Researcher: The target is a DUF2489 domain-containing protein from Rhodanobacteraceae, and the binder is an antibody Fv with a heavy chain (HC) and a light chain (LC), each numbered sequentially.
Target: MGSTENLENQSLLIEALEAFLGSRIGVVEATRLICSACFALRQDNNPLFTPFIGINSETHIFSVGPARELWAHEALVRYDQERAFQEQNFNAFATRSAIALLAWARAQEF
Starting design, HC then LC: VH: EVQLQQSGVELVRAGSSVKMSCKASGYTFTDHDINWVKQRPGQGLEWIGYNDPGSGGATYNEKFKGKTTLTVDKSSNTAYMQLRSLTSEDSAVYFCARSMGDNNPSTLAYWGQGTTLTVSS VL: DIQMTQIPSSLSASLGDRVSISCRASQDIEFMLNWYQQKPDGTIKLLIYFATILESGVPSRFSGSGSGTDYSLTISNLEQEDIATYFCQQGDDYPLTFGGGTKLEIK

Here is the predicted structure of the unmutated complex.
């Protein structure tokens, strides 16, 4: 597991967690990135990712990041309002889960 | 660039009140809490409280309730702290500081330059 | 209130040295620990948040570690500009509380 691909995915995971914890991205966007890294690092059975798998499932309908350009304007207005409400509901739980996952991610040697 | 510009040095008499300001720029004022912190000479830092500029509501450290009033003016992107019934114990540098954001409200990411208050008898 | 004990209160070191500052909370604060630098002119900036995350623009010679009740700030390869007072602060529960500070001098 010392491949260049593992090191890149570890860096992407750490970057996403730090961006979320630094309030540069919201919990839905962070969750997409964290779950992508979970799959790429083959961490499906790691319970530290479970909170984000759950959030990703609960929020799969929201458009975040570059994909937003594919949506009609009226849809974006409605879904952005709903996304903001859901992000408030997840923030405290996601923050504590992200801190634990970040500590784990930094300790890994790939 | 996020900036918090604080009002200047205050020299006031004991028993009076003072109101100092913290003008924010470089971000959406209503998106982040403004905190206030006291530093007495040669001493550490004490958290006073914060405003939520969206609602205008304030939360106070119990130690400073009755001494302080925290307000905001959304039209001028300015937070204010009023100190009343001043004594020599109120002589300090007072900082305003902006929270990092919703995901980390307890981290003070940007700080004003401080306002020095001297209370004379 | 969560009490924060910061050790040492003052520290003298040489350029190029590695130093560590300790911060202990009266209860588990679950990484909700921030580090601030106050320069001699009185200005304050955030260095590290959530115990280990470096704020943008902070040199990598600063690092944070710890968990539970015990946390540390490490400064490697000390430079003249690192002359400052350093404060830890817990963000786990209100009121927010700070350590007593560590004044760093370079001999």
């Amino acid at each position: 597991m010392g491949s260049t691909e593992n090191l890149e995915n570890q860096s992407l995971l750490i970057e996403a967690l730090e961006a979320f914890l630094g309030s540069r991205i919201g919990v839905v966007e962070a969750t997409r990135l964290i779950c992508s890294a979970c799959f790429a690092l083959r961490q499906d059975n790691n319970p530290l990712f479970t909170p984000f798998i759950g959030i990703n499932s609960e929020t799969h309908i929201f458009s975040v990041g570059p994909a937003r350009e594919l949506w009609a304007h009226e849809a974006l207005v409605r879904y952005d309002q709903e996304r903001a409400f859901q992000e408030q509901n997840f923030n405290a739980f996601a923050t504590r889960s992200a801190i634990a996952l970040l500590a784990w991610a930094r300790a890994q040697e790939f | 660039e996020v900036q918090l510009q604080q009002s200047g040095v205050e020299l006031v008499r004991a028993g009076s009140s003072v109101k100092m300001s913290c003008k924010a720029s470089g971000y959406t004022f209503t998106d982040h809490d403004i905190n206030w912190v006291k530093q007495r000479p040669g001493q550490g830092l004490e958290w006073i409280g914060y405003n939520d500029p969206g609602s205008g509501g304030a939360t106070y450290n119990e130690k400073f309730k009755g001494k302080t009033t925290l307000t905001v003016d959304k039209s001028s992107n300015t937070a204010y702290m009023q100190l009343r019934s001043l004594t020599s114990e109120d002589s300090a540098v007072y900082f305003c500081a902006r929270s990092m954001g919703d995901n980390n409200p307890s981290t003070l990411a940007y700080w004003g330059q401080g306002t020095t208050l001297t209370v004379s008898s | 209130d969560i009490q924060m004990t910061q050790i040492p209160s003052s520290l003298s070191a040489s350029l190029g040295d590695r130093v560590s500052i300790s911060c202990r909370a009266s209860q588990d604060i679950e990484f909700m620990l921030n580090w601030y630098q106050q320069k001699p002119d009185g200005t304050i900036k955030l260095l590290i948040y959530f115990a280990t995350i470096l704020e943008s623009g902070v040199p990598s010679r600063f690092s944070g570690s710890g968990s539970g009740t015990d946390y540390s700030l490490t400064i490697s390869n000390l430079e003249q500009e690192d002359i400052a007072t350093y404060f830890c602060q817990q963000g786990d529960d209100y009121p927010l509380t700070f350590g007593g500070g560590t004044k760093l001098e370079i001999k």
How does it sit?

Modeller: It sits over two helical stretches of the target, Glu18 to Gly22 and Asn91 to Arg106, and the loop holding Ser23 and Ile25. In the third HC loop, Asn103 hydrogen-bonds through its side chain to the backbones of target Phe20 and Ile25 and to Asn91, and through its own backbone to Ser23 and Thr95. Met100 lies on Gly22. On the LC, Tyr49, Phe50 and Ile53 cover Leu21 and its neighbours, Phe31 rests on Ile99, Thr52 hydrogen-bonds Arg106, and Glu30 and Asp92 form salt bridges with Arg96. These structures and binding effects are all computed estimates; no experiment has tested them.

Researcher: The first candidate carries LC Tyr49 to Val and LC Asp92 to Tyr. What happens?

Modeller: Computed binding goes down sharply, so the starting design stays the incumbent. Tyr49, a framework residue, covers target Leu21 and Gly22, while Asp92, in the third LC loop, pairs with Arg96. The model no longer places either new residue reliably. Losing an aromatic ring and a negative charge opposite an arginine may both matter, but the pair can't be separated.

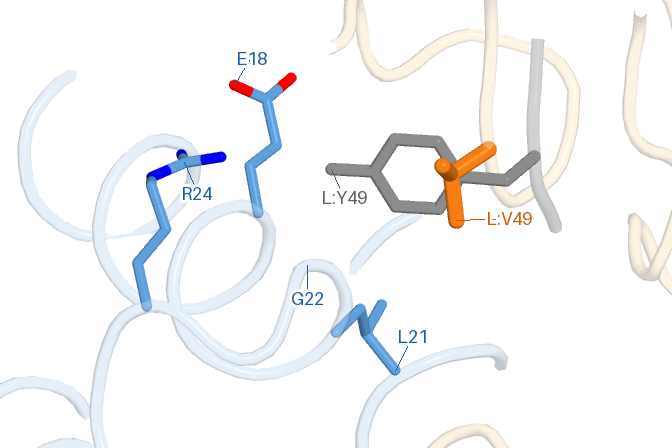
LC Tyr49 to Val, with the old side chain gray, the new one orange, and target Glu18, Leu21, Gly22 and Arg24 blue. These views use one predicted model apiece and draw its polar contacts as dashes; the discussion ignores those that don't recur across predictions.

Researcher: Next, HC Asn103 to Asp with LC Tyr49 to Ile?

Modeller: This is a much poorer predicted binder, and the incumbent stands. Asn103 is the hub of hydrogen bonds to the loop and both helices, and Tyr49 covers Leu21 and Gly22; neither replacement gets a dependable placement. Asp brings a negative charge in place of a neutral amide, which probably disturbs that network, though Ile49 may share the blame.

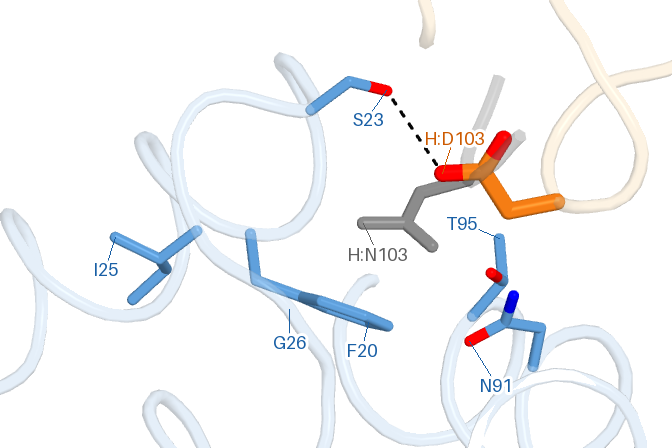
HC Asn103 to Asp beside target Phe20, Ser23, Ile25, Gly26, Asn91 and Thr95.

Researcher: And LC Phe31 to Ala with LC Thr52 to Trp?

Modeller: Predicted binding is stronger, and this candidate becomes the incumbent. Phe31, in the first LC loop, gives up its cover of Ile99, leaving Ala31 only grazing it. Thr52, in the second, trades its hydrogen bonds to Arg106 for a broad Trp surface against Ile99, Leu102, Ala103 and Arg106. That large nonpolar contact plausibly outweighs what is lost. HC Asn104 also gains a side-chain hydrogen bond to the backbone of Leu21.

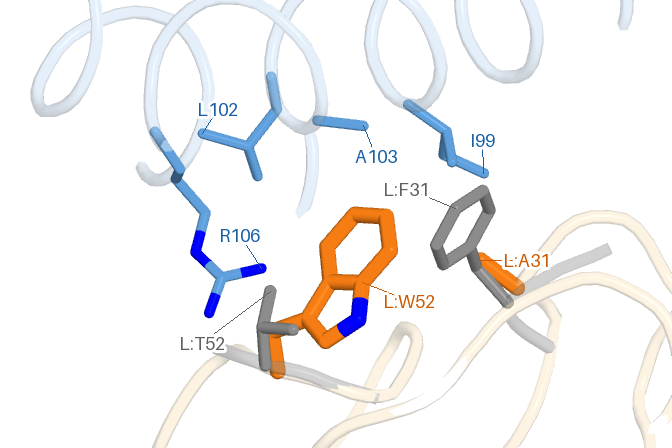
LC Thr52 to Trp and Phe31 to Ala, with target Ile99, Leu102, Ala103 and Arg106.

Researcher: On that incumbent, LC Tyr49 to Asp and LC Ile53 to Tyr?

Modeller: By the score it is far inferior, so nothing carries forward. Tyr49 now covers Gly22 and hydrogen-bonds Arg24; Ile53, in the second LC loop, nestles against Glu18, Leu21 and Leu102. With both replaced, the model finds no convincing arrangement. One likely factor is that small, charged Asp can't supply the surface of a tyrosine ring.

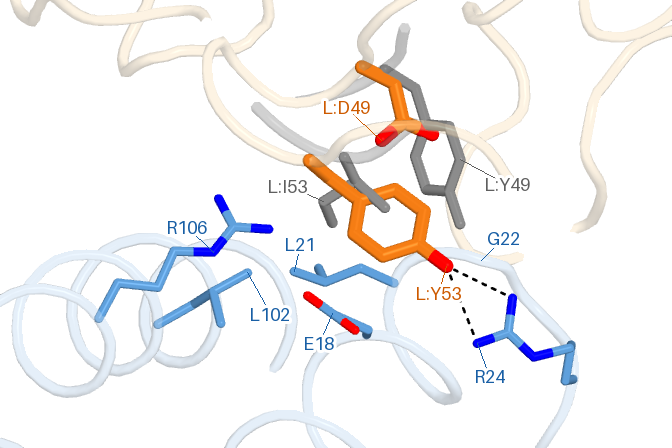
LC Ile53 to Tyr and Tyr49 to Asp, with target Glu18, Leu21, Gly22, Arg24, Leu102 and Arg106.

Researcher: What about HC Gly101 to Pro with LC Tyr49 to Asn?

Modeller: Computed binding drops by a wide margin, and the incumbent remains. Gly101 makes only slight contact with target Ser23, so little is lost there directly. Proline is much more rigid than glycine, however, and may not suit this loop. Asn49 is polar but lacks Tyr49's ring. Neither position is modelled with confidence, and the two effects stay tangled.

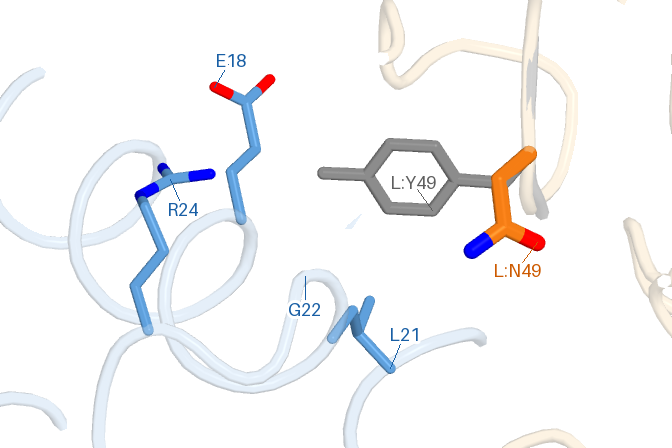
LC Tyr49 to Asn, with target Glu18, Leu21, Gly22 and Arg24.

Researcher: HC Asn103 to Asp again, now with LC Tyr49 to Leu?

Modeller: Again the candidate is a far poorer predicted binder, and it is set aside. In the incumbent, Asn103 still bonds to the backbones of Phe20 and Ile25 and, through its own backbone, to Ser23 and Thr95. No credible pose emerges for Asp103 or Leu49. The added negative charge remains a reasonable suspect, with the missing aromatic ring another.

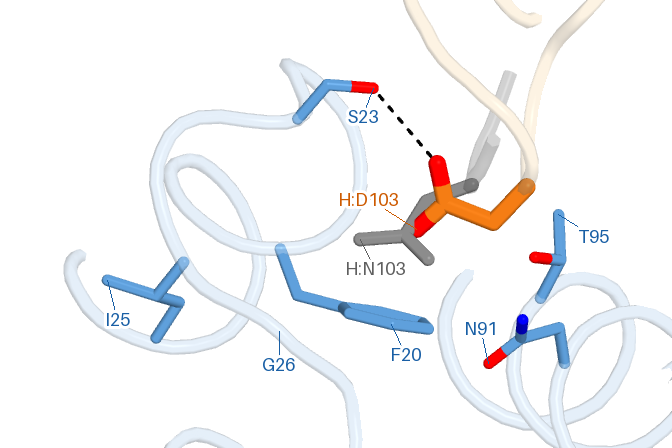
HC Asn103 to Asp on the current incumbent, with target Phe20, Ser23, Ile25, Gly26, Asn91 and Thr95.

Researcher: Then HC Asp102 to Pro and LC Met32 to Ile?

Modeller: This one is superior by the score and takes over as incumbent. Residue 102, in the third HC loop, makes the same faint contact with Ser23 and Asn91 as Pro or as Asp. In the first LC loop, Met32 only skims Arg96 and Ile99, whereas Ile32 rests firmly on both. The added nonpolar contact could explain the gain, but proline's share is unknown.

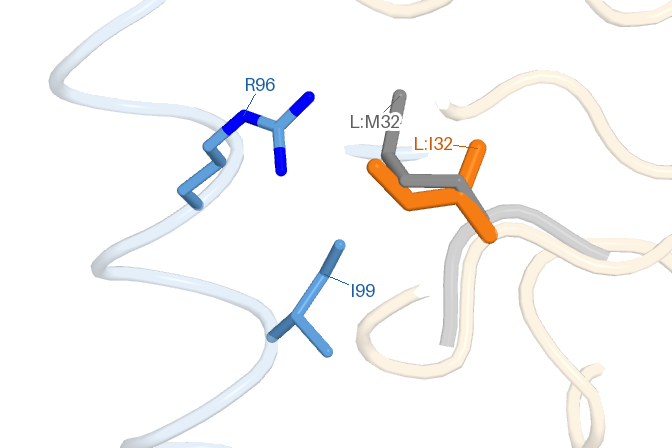
LC Met32 to Ile, with target Arg96 and Ile99.

Researcher: HC Met100 to Phe with HC Gly101 to Ile?

Modeller: Predicted binding is much weaker, and the incumbent holds. Met100 covers Gly22, and Gly101 brushes Ser23. The changes add an aromatic ring and a branched side chain to neighbouring loop positions, and neither is placed with any certainty. Crowding is a plausible reason, though the contacts can't confirm it.

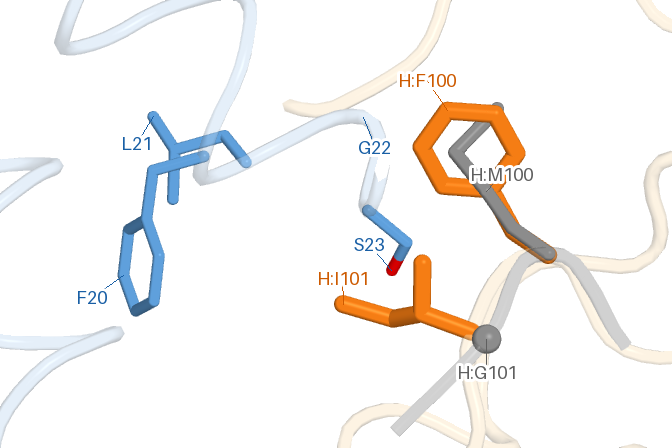
HC Met100 to Phe and Gly101 to Ile, laid onto the earlier design's pose, with target Phe20, Leu21, Gly22 and Ser23.

Researcher: HC Asn103 to Asp once more, with LC Phe50 to Tyr?

Modeller: Down goes computed binding, and steeply; the incumbent is unchanged. Asn103 keeps its hydrogen bonds here and also touches Phe20 and Ser23. Phe50, in the second LC loop, covers Leu21, Thr95 and Ile99. The model can't settle either replacement. Charge at 103 may again be the trouble, while Tyr50 adds a polar hydroxyl to a largely nonpolar contact.

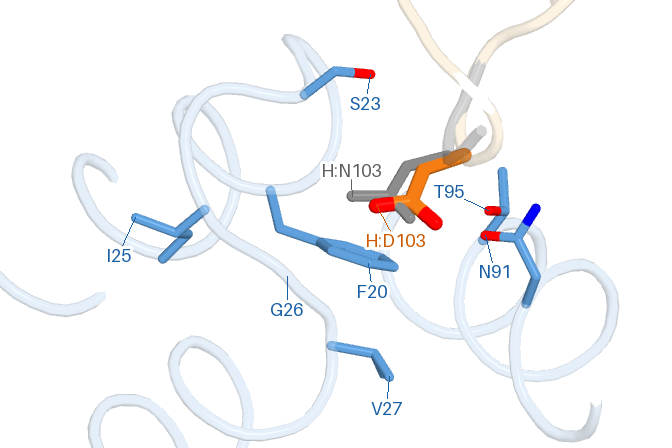
HC Asn103 to Asp, with target Phe20, Ser23, Ile25, Gly26, Val27, Asn91 and Thr95.

Researcher: Suppose LC Ile32 goes back to Met and LC Trp52 back to Thr?

Modeller: It is a poorer predicted binder, so both earlier residues stay. Met32 keeps Ile99 but loses Arg96. Thr52 recovers a hydrogen bond to Arg106 but gives up Trp52's cover of Ile99, Leu102 and Ala103. Asp92 also loses its backbone hydrogen bond to Arg96. The smaller nonpolar surface fits the decline, without showing which reversal costs more.

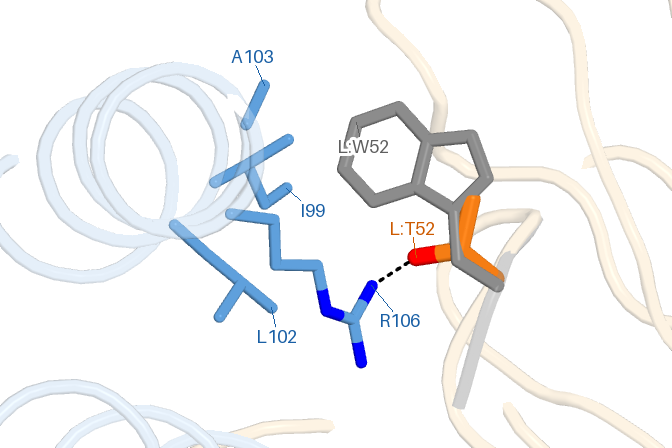
LC Trp52 to Thr, with target Ile99, Leu102, Ala103 and Arg106.

Researcher: LC Glu30 to Ala and LC Ile53 to Ser?

Modeller: By the score this is inferior by a large margin, and the incumbent stays. Glu30 forms a salt bridge with Arg96, which uncharged Ala can't make. Ile53 covers Glu18, Leu21 and Leu102, and Ser is smaller and polar. No trustworthy pose is found, so the losses can't be weighed separately.

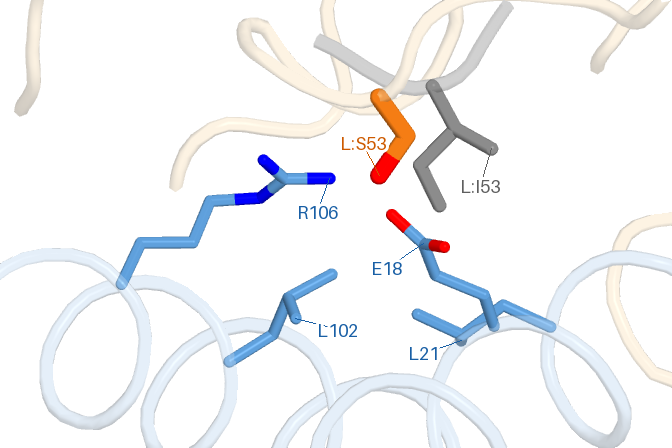
LC Ile53 to Ser, with target Glu18, Leu21, Leu102 and Arg106.

Researcher: HC Asn104 to Gln with LC Phe50 to Met?

Modeller: Predicted binding is far weaker, and neither substitution is kept. Here the contacts can be followed. Gln104 loses Asn104's hydrogen bond to the backbone of Leu21, and Met50 holds Ile99 but drops Leu21 and Thr95. Neighbouring Asn103 also loses its bonds to Ile25 and Thr95. Gln is longer than Asn, and that extra length may disturb the loop.

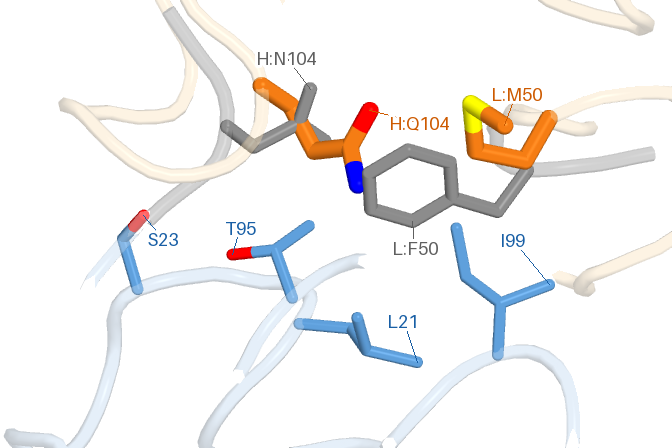
LC Phe50 to Met and HC Asn104 to Gln, with target Leu21, Ser23, Thr95 and Ile99.

Researcher: LC Tyr49 to Leu, this time with LC Asp92 to Glu?

Modeller: Computed binding goes down, though less drastically, and the incumbent survives. Leu49 only grazes Leu21 and Gly22, where Tyr49 covers them. Glu92 keeps the salt bridge with Arg96 but not the backbone hydrogen bond. On the HC, Asn104 gains a bond to Ser23 while Asn103 loses contacts with Ser23 and Ile25. Leucine's lack of an aromatic ring is a likely contributor.

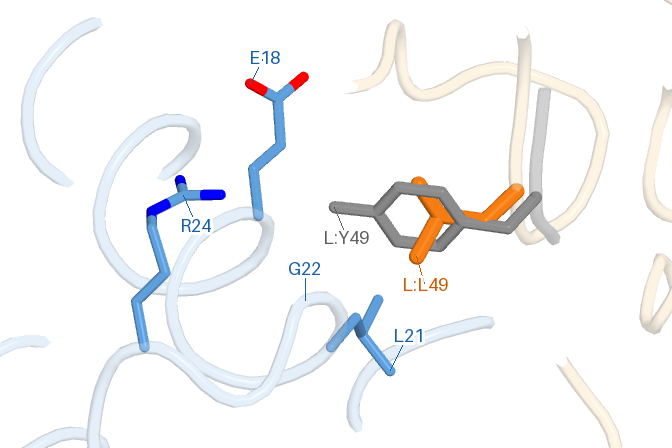
LC Tyr49 to Leu, with target Glu18, Leu21, Gly22 and Arg24.

Researcher: HC Met100 to Gly with LC Tyr49 to Phe?

Modeller: The candidate is a better predicted binder and becomes the incumbent. Gly100 has no steady contact with the target, so Met100's cover of Gly22 goes. Phe49 keeps its ring on Gly22 but leaves Leu21. Asn103 now reaches Leu21, and Asn104 covers Gly22 and bonds to Ser23, while some bonds to Leu21, Ile25 and Thr95 disappear. Perhaps Phe49 works because it stays aromatic; how much Gly100 helps is unclear.

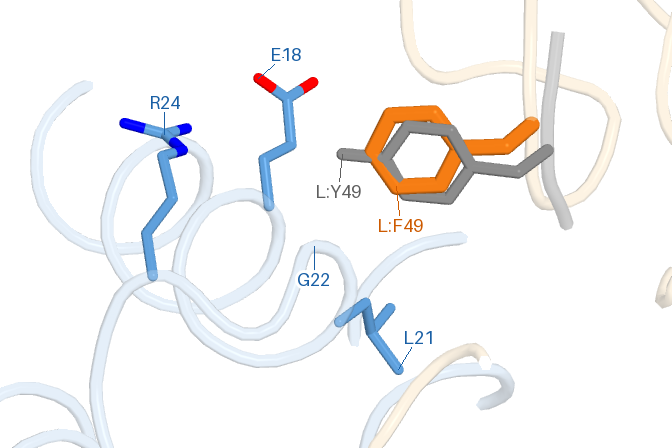
LC Tyr49 to Phe, with target Glu18, Leu21, Gly22 and Arg24.

Researcher: And HC Asn103 to Leu with LC Phe50 to Trp?

Modeller: This is a drastically poorer predicted binder, and the incumbent is kept. Asn103 bonds to Phe20, Ser23 and Asn91, and Phe50 covers Leu21 and Ile99. Neither new residue has a reliable placement. Leu's side chain can't hydrogen-bond, which probably hurts at 103; Trp50 is bulkier than Phe and may fit badly.

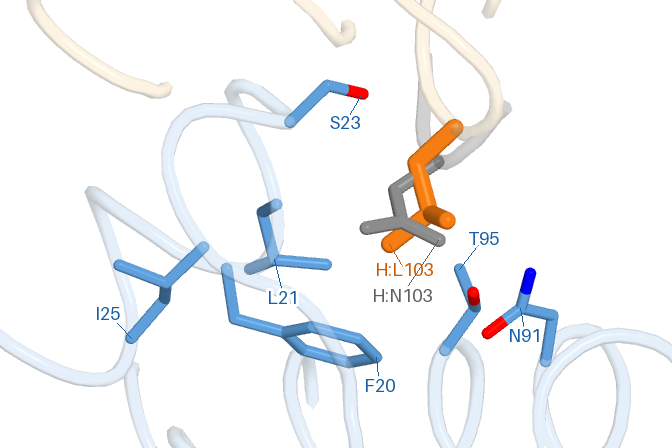
HC Asn103 to Leu, with target Phe20, Leu21, Ser23, Ile25, Asn91 and Thr95.

Researcher: So which design finishes best?

Modeller: The one with HC Met100 to Gly and Asp102 to Pro, and LC Phe31 to Ala, Met32 to Ile, Tyr49 to Phe and Thr52 to Trp. Its computed binding is far above the start's, with moderate confidence in the interface.
Final design, HC then LC: VH: EVQLQQSGVELVRAGSSVKMSCKASGYTFTDHDINWVKQRPGQGLEWIGYNDPGSGGATYNEKFKGKTTLTVDKSSNTAYMQLRSLTSEDSAVYFCARSGGPNNPSTLAYWGQGTTLTVSS VL: DIQMTQIPSSLSASLGDRVSISCRASQDIEAILNWYQQKPDGTIKLLIFFAWILESGVPSRFSGSGSGTDYSLTISNLEQEDIATYFCQQGDDYPLTFGGGTKLEIK

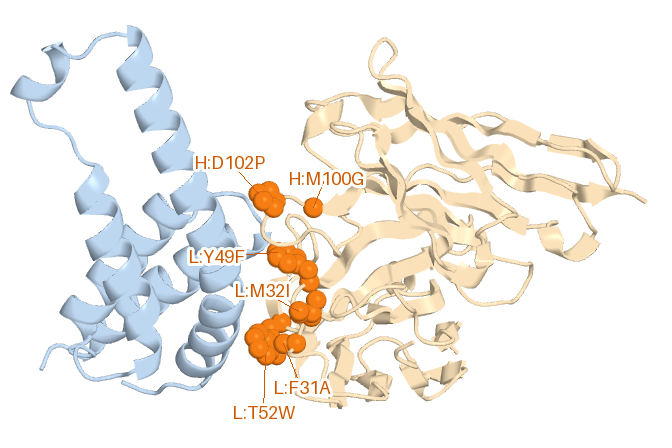
The whole final complex, with the target pale blue, the binder pale orange, and the side chains that differ from the start as orange spheres.

Researcher: What does this target want from a binder?

Modeller: The predictions favor a polar HC tip beside a nonpolar LC surface. At HC 103 they favor Asn, a neutral side chain that can hydrogen-bond around Phe20, Ser23 and Asn91; Asp and Leu both do badly, though always alongside another change. Asn104 seems worth keeping too, on one paired test with Gln.

On the LC, position 49 favors an aromatic ring near Gly22: Phe is accepted, while Val, Ile, Leu, Asp and Asn all come with losses. Position 50 favors Phe over Tyr, Met or Trp against Leu21 and Ile99, and 53 favors Ile over Tyr or Ser. Trp52 offers broad cover from Ile99 to Arg106, and Ile32 adds nonpolar contact; both came with partners, and reverting them together weakens predicted binding.

Avoid charge at HC 103 or LC 49, and be wary of bulk at HC 100 and 101. Acidic LC residues near Arg96 look sensible, but their separate value is unresolved. Since every candidate pairs two substitutions, these are leanings to test one at a time, not rules.